Side-chain swaps in an antibody Fv against a HicA family toxin

Target, a bacterial HicA family toxin of a type II toxin-antitoxin system: MPKNIPSLKPKELIKLLEQAGCTFHREGKGDHCLYTREVDGKRRVVPIYMGAREMSPGYVLRIFRQFGFTDEEVESLLS

Starting Fv: VH: QITLKESGPTLVKPTQTLTLTCTFSGFSLSERFVYVSWIRQPPGKALEWLASIDYDDDKRYNPSLKSRLTVTKDTSKNQVVLTMTNMDPVDTATYYCARGRGTPLKYWGQGTLVTVSS VL: DIQMTQSPSSLSTSVGDRVTITCRASQDIYGFLAWYQQKPGKAPKLLIYDASSLQSGVASRFSGSGSGTDFTFTISSLQPEDVATYFCQQYESKPLTFGQGTKLEIK

Folding the sequences together gives this model.
């Protein structure tokens, strides 16, 4: 597990994902937005729930893992 | 070096409003992911989280006490203020402020005992 | 709210013994759990964060393990200065919640 994962507001998580190379794909079902990341020739599409006032550390971790970030990449991005 | 210190009255009468100030140094509440929490501990009992305020001025309250609590900050003075209304003898506790950065509370003040009695 | 259930409530053991304290969360907190030591009249001191990470300046005889809902705190060889009350705390969701504590004494 990456160290020091904070809770994040939706806009903060989106900014970090965009800085790390994720891009908006389309609006999803409900309050979800779909973002994509290409890494090692693979494209990952991850729905992100935008309706929360704050995203828990557990949710933040799950999102980064679904995009295929390593623990080291997550720690670097959150530093 | 990071330090925090609680200040305010040590004796409060029932129904009065308690106002506590946390004065800190060695960090700023404008630093990313920084938050200050208020936690209390009745004598011989467990810790209870009351409220937090973070670098983005997001305020969070314990739902069981939400109607009685207000937390504010003054970043230029390095202070966080807790106000708790309608104090009762069961609110007698040591009140702490503590600072975390995205995760657990690493830095704690020494605490201040607030006694609520007639 | 996430309730933290800590056991045992008290423990009396000998210097040099291995001490084990457990916390159970009422729902998945992944690894977002801390362990604190508190001595009488003092503020809690952070020992372990993120379930198993040792806070800097904390003795290596302290350790933590677990994930999900079941967590364990261990003192590998109890020292006289370890007499204290120990608390777990989850920070997966608000309200932040603490275990009721384990009072550790030496026989």
């Amino acid at each position: 597990m990456p160290k020091n994962i904070p809770s994040l507001k939706p806009k903060e998580l989106i900014k970090l994902l965009e800085q790390a190379g994720c891009t908006f794909h389309r609006e999803g079902k409900g309050d979800h937005c779909l973002y994509t990341r290409e890494v090692d020739g693979k494209r990952r599409v991850v729905p992100i729930y935008m309706g929360a006032r704050e995203m828990s550390p557990g949710y933040v971790l799950r999102i980064f893992r679904q995009f295929g970030f390593t623990d080291e990449e997550v720690e670097s991005l959150l530093s | 070096q990071i330090t925090l210190k609680e200040s305010g009255p040590t004796l409060v009468k029932p129904t009065q409003t308690l106002t506590l100030t946390c004065t800190f140094s060695g960090f700023s509440l404008s630093e990313r992911f920084v938050y200050v929490s208020w936690i209390r501990q009745p004598p011989g009992k467990a810790l209870e989280w009351l409220a937090s305020i973070d670098y983005d001025d997001d305020k969070r309250y314990n739902p069981s006490l939400k109607s009685r609590l207000t937390v504010t900050k003054d970043t230029s003075k390095n202070q966080v203020v807790l106000t708790m209304t309608n104090m009762d003898p069961v609110d007698t506790a040591t009140y702490y402020c503590a600072r975390g950065r995205g995760t657990p509370l690493k830095y704690w003040g020494q605490g201040t005992l607030v006694t609520v009695s007639s | 709210d996430i309730q933290m259930t800590q056991s045992p409530s008290s423990l009396s053991t000998s210097v040099g013994d291995r001490v084990t304290i457990t916390c159970r969360a009422s729902q998945d907190i992944y690894g977002f759990l801390a362990w604190y030591q508190q001595k009488p009249g003092k503020a809690p001191k952070l020992l372990i964060y993120d379930a198993s990470s040792l806070q800097s300046g904390v003795a290596s005889r302290f350790s933590g393990s677990g994930s999900g809902t079941d967590f364990t705190f261990t003192i590998s060889s109890l020292q006289p200065e370890d007499v204290a009350t120990y608390f777990c705390q989850q920070y997966e969701s608000k309200p932040l919640t603490f275990g009721q504590g384990t009072k550790l004494e030496i026989k």

Numbering is sequential along each chain rather than by an antibody scheme. Binder residues are marked VH or VL, and unmarked residues belong to the target. All structures and effects on binding are computed, not measured.

The site combines the target's N-terminal stretch, from Met1 to Glu12, with the loop and helix from Arg53 to Arg65 and with Leu78 near the C-terminus. In the starting model, CDR-H2 faces the charged Lys9, Glu12, Arg53 and Glu54, while CDR-H1 and CDR-H3 lie along Asn4 to Leu8. VL covers the N-terminus and the helix beginning at Pro57. Each mutant is made from and compared with the template, the best design so far.

(1) VH F33I replaces a CDR-H1 ring that rests on Pro6, Leu8 and Leu78. The mutant ranks worse and is set aside. It yields no reliable model of the complex, but a branched isoleucine may cover this nonpolar patch less well than a broad, flat ring.

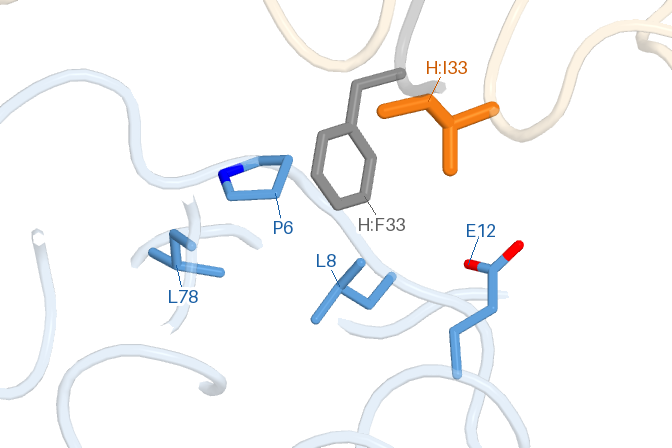
VH F33I beside Pro6, Leu8, Glu12 and Leu78, with the old side chain in gray, the new one in orange and target residues in blue. Only one of the repeated predictions is pictured each time, with dashes for its possible hydrogen bonds; the text goes by what most predictions agree on, which may be fewer bonds.

(2) VH R60D/VL K94N changes residues in CDR-H2 and CDR-L3 that each form a salt bridge with Glu54; the arginine also lies against the like-charged Arg53. Predicted affinity falls sharply, and the binding geometry becomes uncertain. The pair probably fares badly because Glu54 loses its positive partners and gains an acidic neighbour, although the swaps cannot be judged separately.

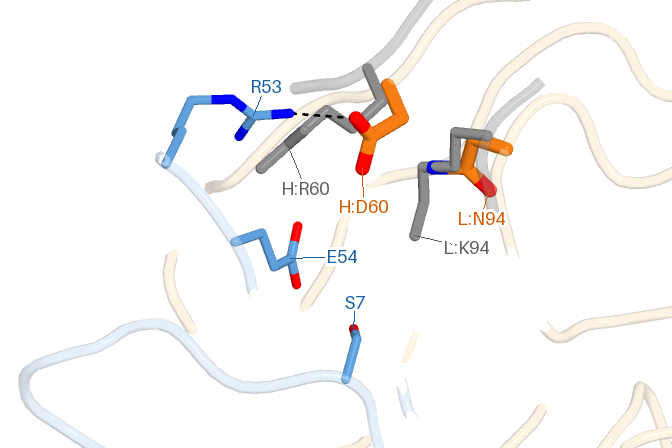
VH R60D/VL K94N with Ser7, Arg53 and Glu54.

(3) VH T103S/VL Y30M alters a CDR-H3 threonine that touches Asn4 and a CDR-L1 tyrosine that lies on Gly58 and hydrogen-bonds to Arg62. This mutant ranks better and becomes the template. VH Ser103 adds a hydrogen bond to its contact with Asn4, while VL Met30 keeps Gly58 and trades the bond to Arg62 for contact with Leu61. Either the new polar bond or the fit of a flexible, nonpolar chain against the helix could account for the gain.

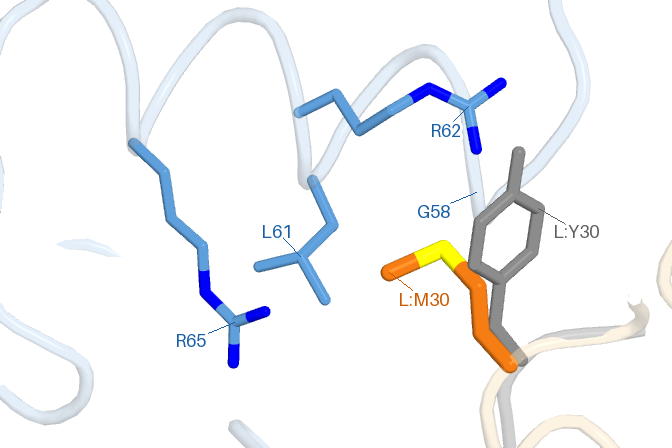
VL Y30M with Gly58, Leu61, Arg62 and Arg65.

(4) VH G102K adds a side chain in CDR-H3, where glycine only grazes Asn4, Ile5 and Pro6. The swap is predicted to boost binding greatly and is carried forward. VH Lys102 lies along Asn4 and Pro6 and hydrogen-bonds to the backbone of Leu78, though VH Ser103 no longer presses against Asn4. Lysine seems to do two jobs, filling space with its hydrocarbon stem and reaching a backbone carbonyl with its amine.

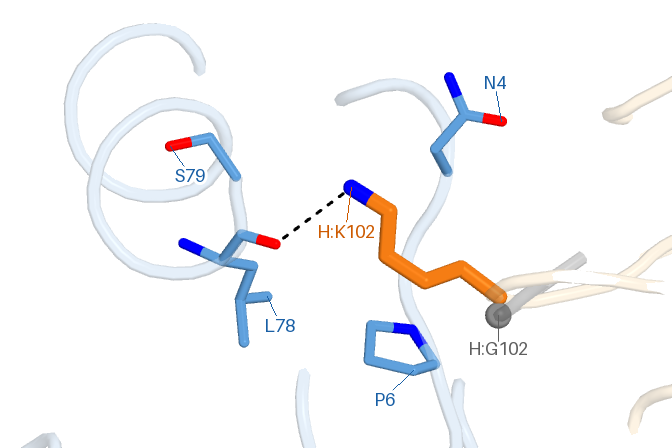
VH G102K with Asn4, Pro6, Leu78 and Ser79.

(5) VH K102Y puts an aromatic ring in place of the lysine spanning Asn4, Pro6 and the Leu78 backbone. The mutant ranks far worse, so lysine stays. Tyrosine still meets Asn4 and Pro6 but makes no bond to Leu78, which suggests that filling the space is not enough without the lysine's amine.

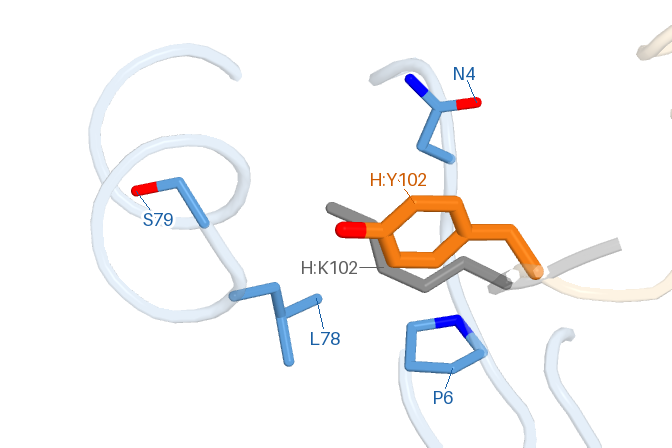
VH K102Y with Asn4, Pro6, Leu78 and Ser79.

(6) VL F32M exchanges the CDR-L1 ring that sits among Met1, Ile5, Pro57 and Gly58. The swap is predicted to be harmful and is dropped. Methionine retains only Pro57, and nearby VL Met30 loses Leu61. A slender chain apparently cannot bridge the N-terminus and the helix as the ring does.

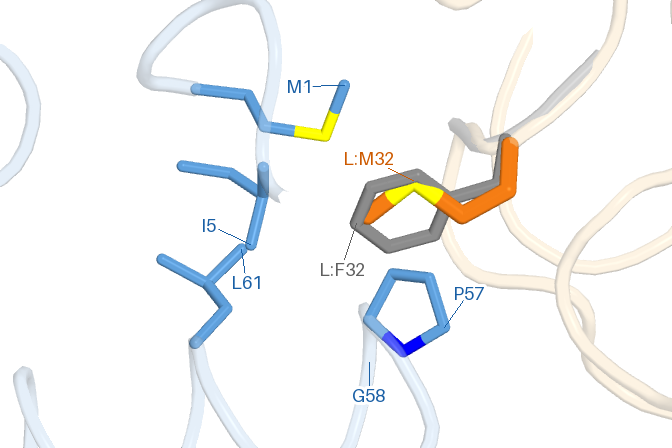
VL F32M with Met1, Ile5, Pro57, Gly58 and Leu61.

(7) VH D56E lengthens a CDR-H2 acid that lies close to the likewise negative Glu12. Predicted affinity is essentially unchanged, and the template keeps aspartate. Glutamate forms a salt bridge with Lys9 but remains near Glu12, so continued repulsion may limit any benefit.

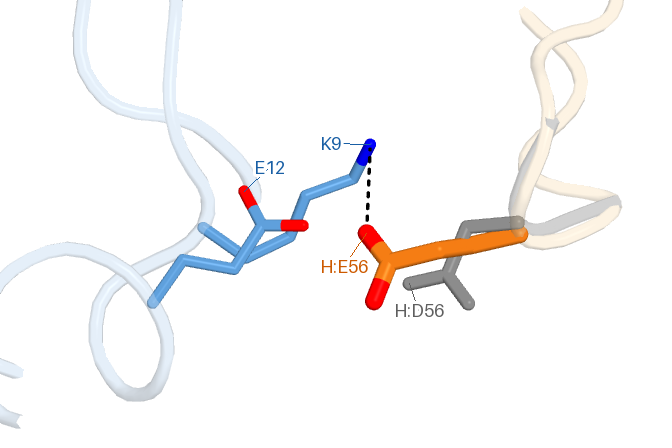
VH D56E with Lys9 and Glu12.

(8) VH D58Y/VL F32D replaces the CDR-H2 aspartate that pairs with Lys9 and Arg53, together with the ring on Met1, Ile5, Pro57 and Gly58. The combination is predicted to diminish binding severely, and no dependable bound arrangement emerges. Removing salt bridges and placing a charge against a nonpolar surface are both plausible causes.

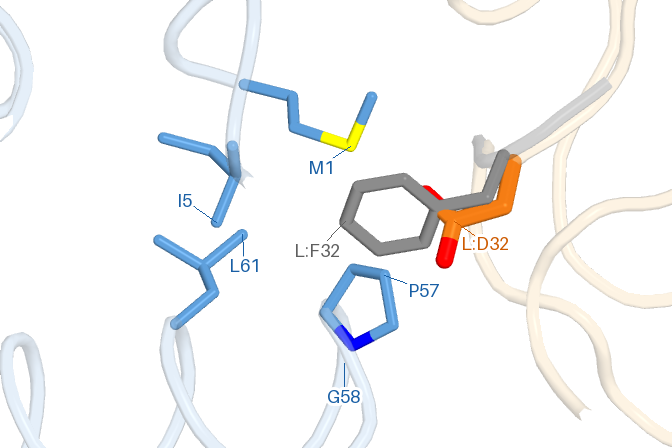
VL F32D, overlaid on the template's pose, with Met1, Ile5, Pro57, Gly58 and Leu61.

(9) VH K102Y/VL G31W changes the lysine on Asn4, Pro6 and Leu78 along with a CDR-L1 glycine that just brushes Met1. The mutant ranks far worse. VL Trp31 contacts Met1, Pro2 and Leu61 and hydrogen-bonds to the Pro2 backbone, but the bond to Leu78 is again missing. VL Met30 also loses Leu61 and Arg62, and VL Asp28 loses a salt bridge to Arg62. Since VH K102Y alone is already very costly, the tryptophan's own effect is unclear, beyond its failure to rescue the design.

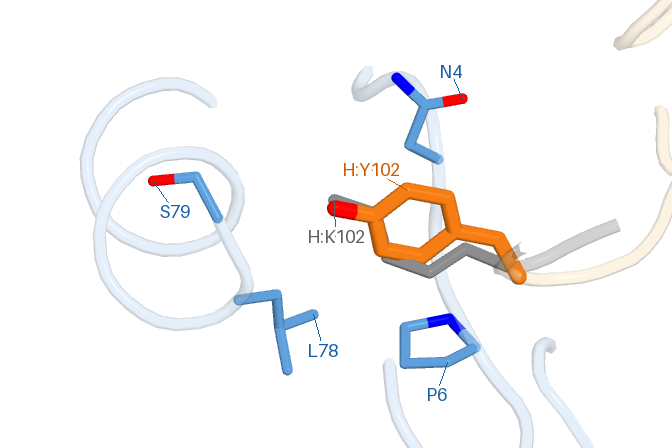
VH K102Y in the double mutant, with Asn4, Pro6, Leu78 and Ser79.

(10) VH K102I substitutes a branched hydrocarbon for the lysine that runs past Asn4 and Pro6 to Leu78. Predicted affinity falls steeply. The mutant cannot be placed on the target with confidence, but isoleucine is shorter and has no side-chain donor for the Leu78 backbone, which likely matters.

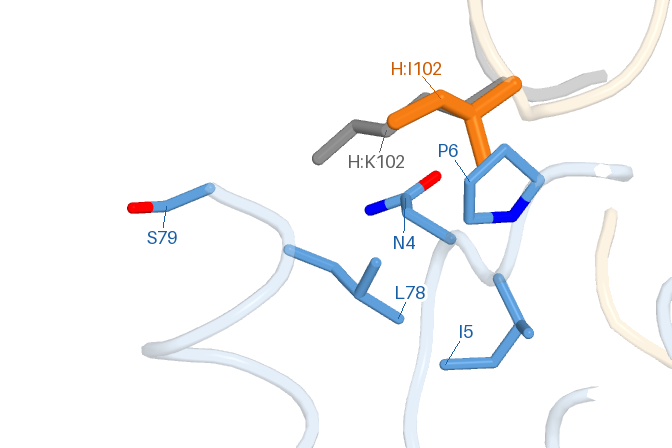
VH K102I, overlaid on the template's pose, with Asn4, Ile5, Pro6, Leu78 and Ser79.

(11) VL D50I swaps a CDR-L2 aspartate that touches Met1 and hydrogen-bonds to the backbone of Asn4. The change is predicted to diminish binding and is not kept. Isoleucine preserves the Met1 contact but cannot accept a hydrogen bond, probably leaving that backbone group without a partner.

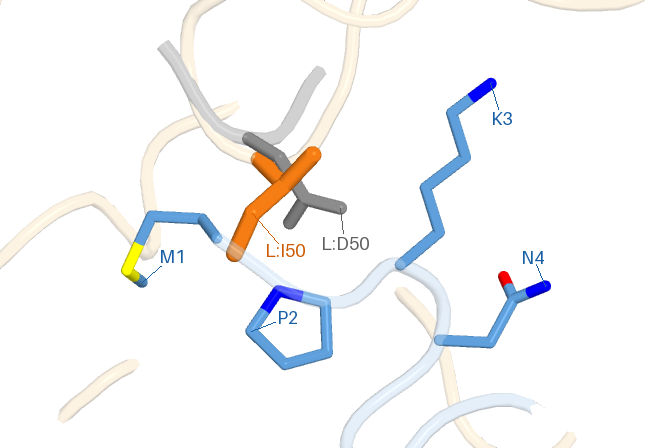
VL D50I with Met1, Pro2, Lys3 and Asn4.

(12) VH R60Y/VL F32L changes the arginine that lies against Arg53 and pairs with Glu54, and the ring on Met1, Ile5, Pro57 and Gly58. This mutant ranks far worse than the template. VH Tyr60 touches Arg53 and Glu54 but offers a hydrogen bond in place of the salt bridge, and VH Asp58 loses its pairing with Arg53. VL Leu32 keeps only Met1 and Pro57. Poorer charge pairing and reduced nonpolar coverage may both contribute.

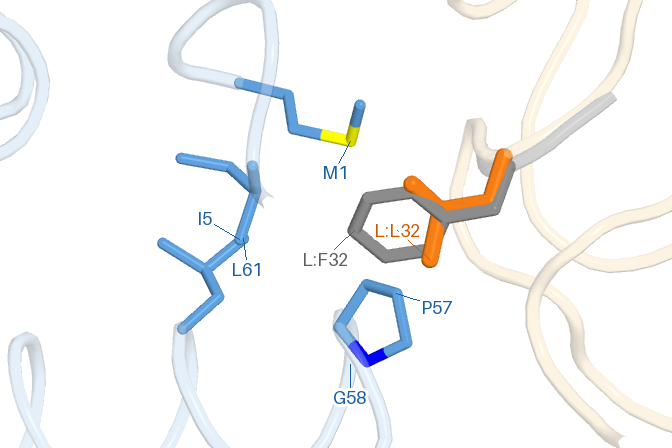
VL F32L with Met1, Ile5, Pro57, Gly58 and Leu61.

(13) VH D54Q turns a CDR-H2 aspartate that forms a salt bridge with Lys9 into a longer, neutral amide. Predicted affinity rises, and the mutant becomes the template. VH Gln54 hydrogen-bonds to both Lys9 and the target's Glu54. The like charges of VH Asp58 and Glu54 are no longer close, while VH Arg60 fits less snugly against Arg53 and Glu54 but keeps its salt bridge. An amide can both donate and accept hydrogen bonds, which plausibly suits this patch of mixed charge better than another acid.

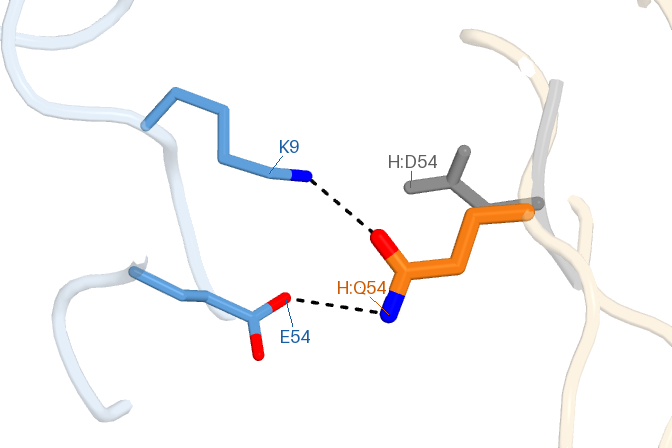
VH D54Q with the target's Lys9 and Glu54.

(14) VL D28Y replaces a CDR-L1 aspartate that has no persistent target contact in the current template. The mutant ranks worse. Tyrosine only skims Arg62, and VL Met30 gains contact with Met1. These changes do not explain the decline.

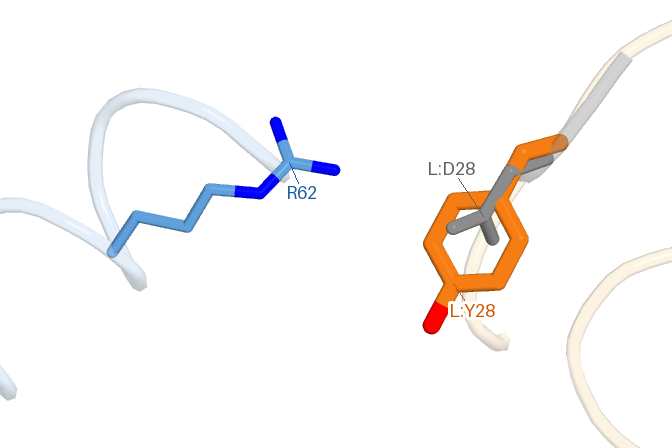
VL D28Y with Arg62.

(15) VL M30D/S53H alters the methionine, now resting on Gly58, Leu61 and Arg62, and a CDR-L2 serine in marginal contact with Lys3. Together the swaps are predicted to be harmful, and neither is kept. VL Asp30 forms a salt bridge with Arg62 and VL His53 settles against Lys3, while VH Phe33 and VH Arg60 regain contact with Leu78 and Arg53, respectively. The loss of nonpolar contact with the helix may outweigh these gains, though a cost from the histidine is not excluded.

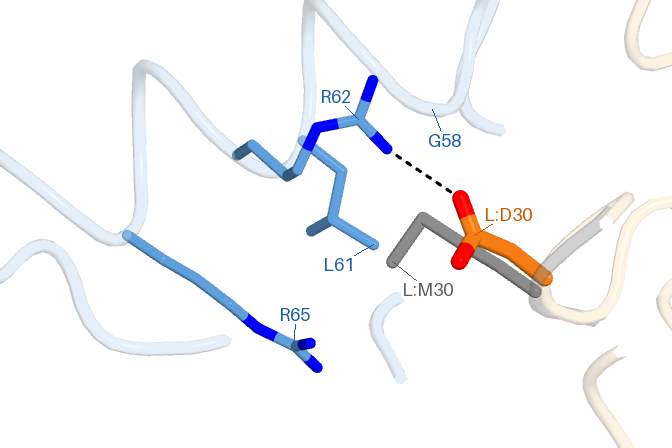
VL M30D with Gly58, Leu61, Arg62 and Arg65.

(16) VH K102G restores the starting glycine in place of the lysine on Asn4, Pro6 and the Leu78 backbone. Predicted affinity falls by a wide margin. Glycine makes only glancing contact with Asn4, Ile5 and Pro6. Elsewhere, VH Phe33 regains Leu78 and VH Arg60 regains Arg53, while VH Asp58 again approaches Glu54. The reversal supports a major role for the lysine in this template too.

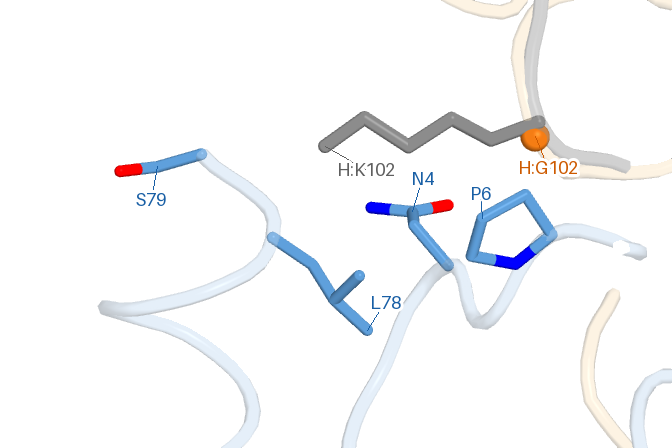
VH K102G with Asn4, Pro6, Leu78 and Ser79.

The best design overall is mutant 13, which carries VH D54Q/G102K/T103S and VL Y30M. It ranks far better than the starting Fv, and its interface is predicted with confidence.

Final Fv: VH: QITLKESGPTLVKPTQTLTLTCTFSGFSLSERFVYVSWIRQPPGKALEWLASIQYDDDKRYNPSLKSRLTVTKDTSKNQVVLTMTNMDPVDTATYYCARGRKSPLKYWGQGTLVTVSS VL: DIQMTQSPSSLSTSVGDRVTITCRASQDIMGFLAWYQQKPGKAPKLLIYDASSLQSGVASRFSGSGSGTDFTFTISSLQPEDVATYFCQQYESKPLTFGQGTKLEIK

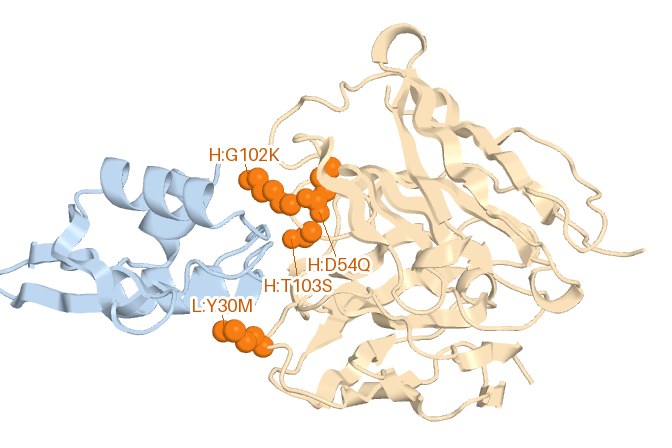
The final complex, with the target in pale blue, the binder in pale orange and the side chains that differ from the start as orange spheres.

Against this target, the predictions favor a long, positively charged hydrogen-bond donor at VH 102. Lysine there follows Asn4 and Pro6 to the Leu78 backbone, whereas glycine, isoleucine and tyrosine all rank far worse. On the nonpolar patches they favor phenylalanine at VH 33 and VL 32 over the non-aromatic alternatives tried, and at VL 50 an acceptor such as aspartate for the Asn4 backbone. VL Met30 and VH Ser103 are favored as a pair, though only the methionine keeps a clear contact in the final model.

The charged patch appears to need a mixed set of partners: a neutral amide at VH 54 between Lys9 and Glu54, an acid at VH 58 for Lys9 and Arg53, and basic residues at VH 60 and VL 94 for Glu54. The last three preferences rest on double mutants and are less certain. At VH 56, exchanging one acid for the other is predicted to be harmless. The predictions argue against giving up hydrogen bonds to the target's backbone, replacing the phenylalanine rings with smaller side chains, or counting on new contacts elsewhere to make up for such losses.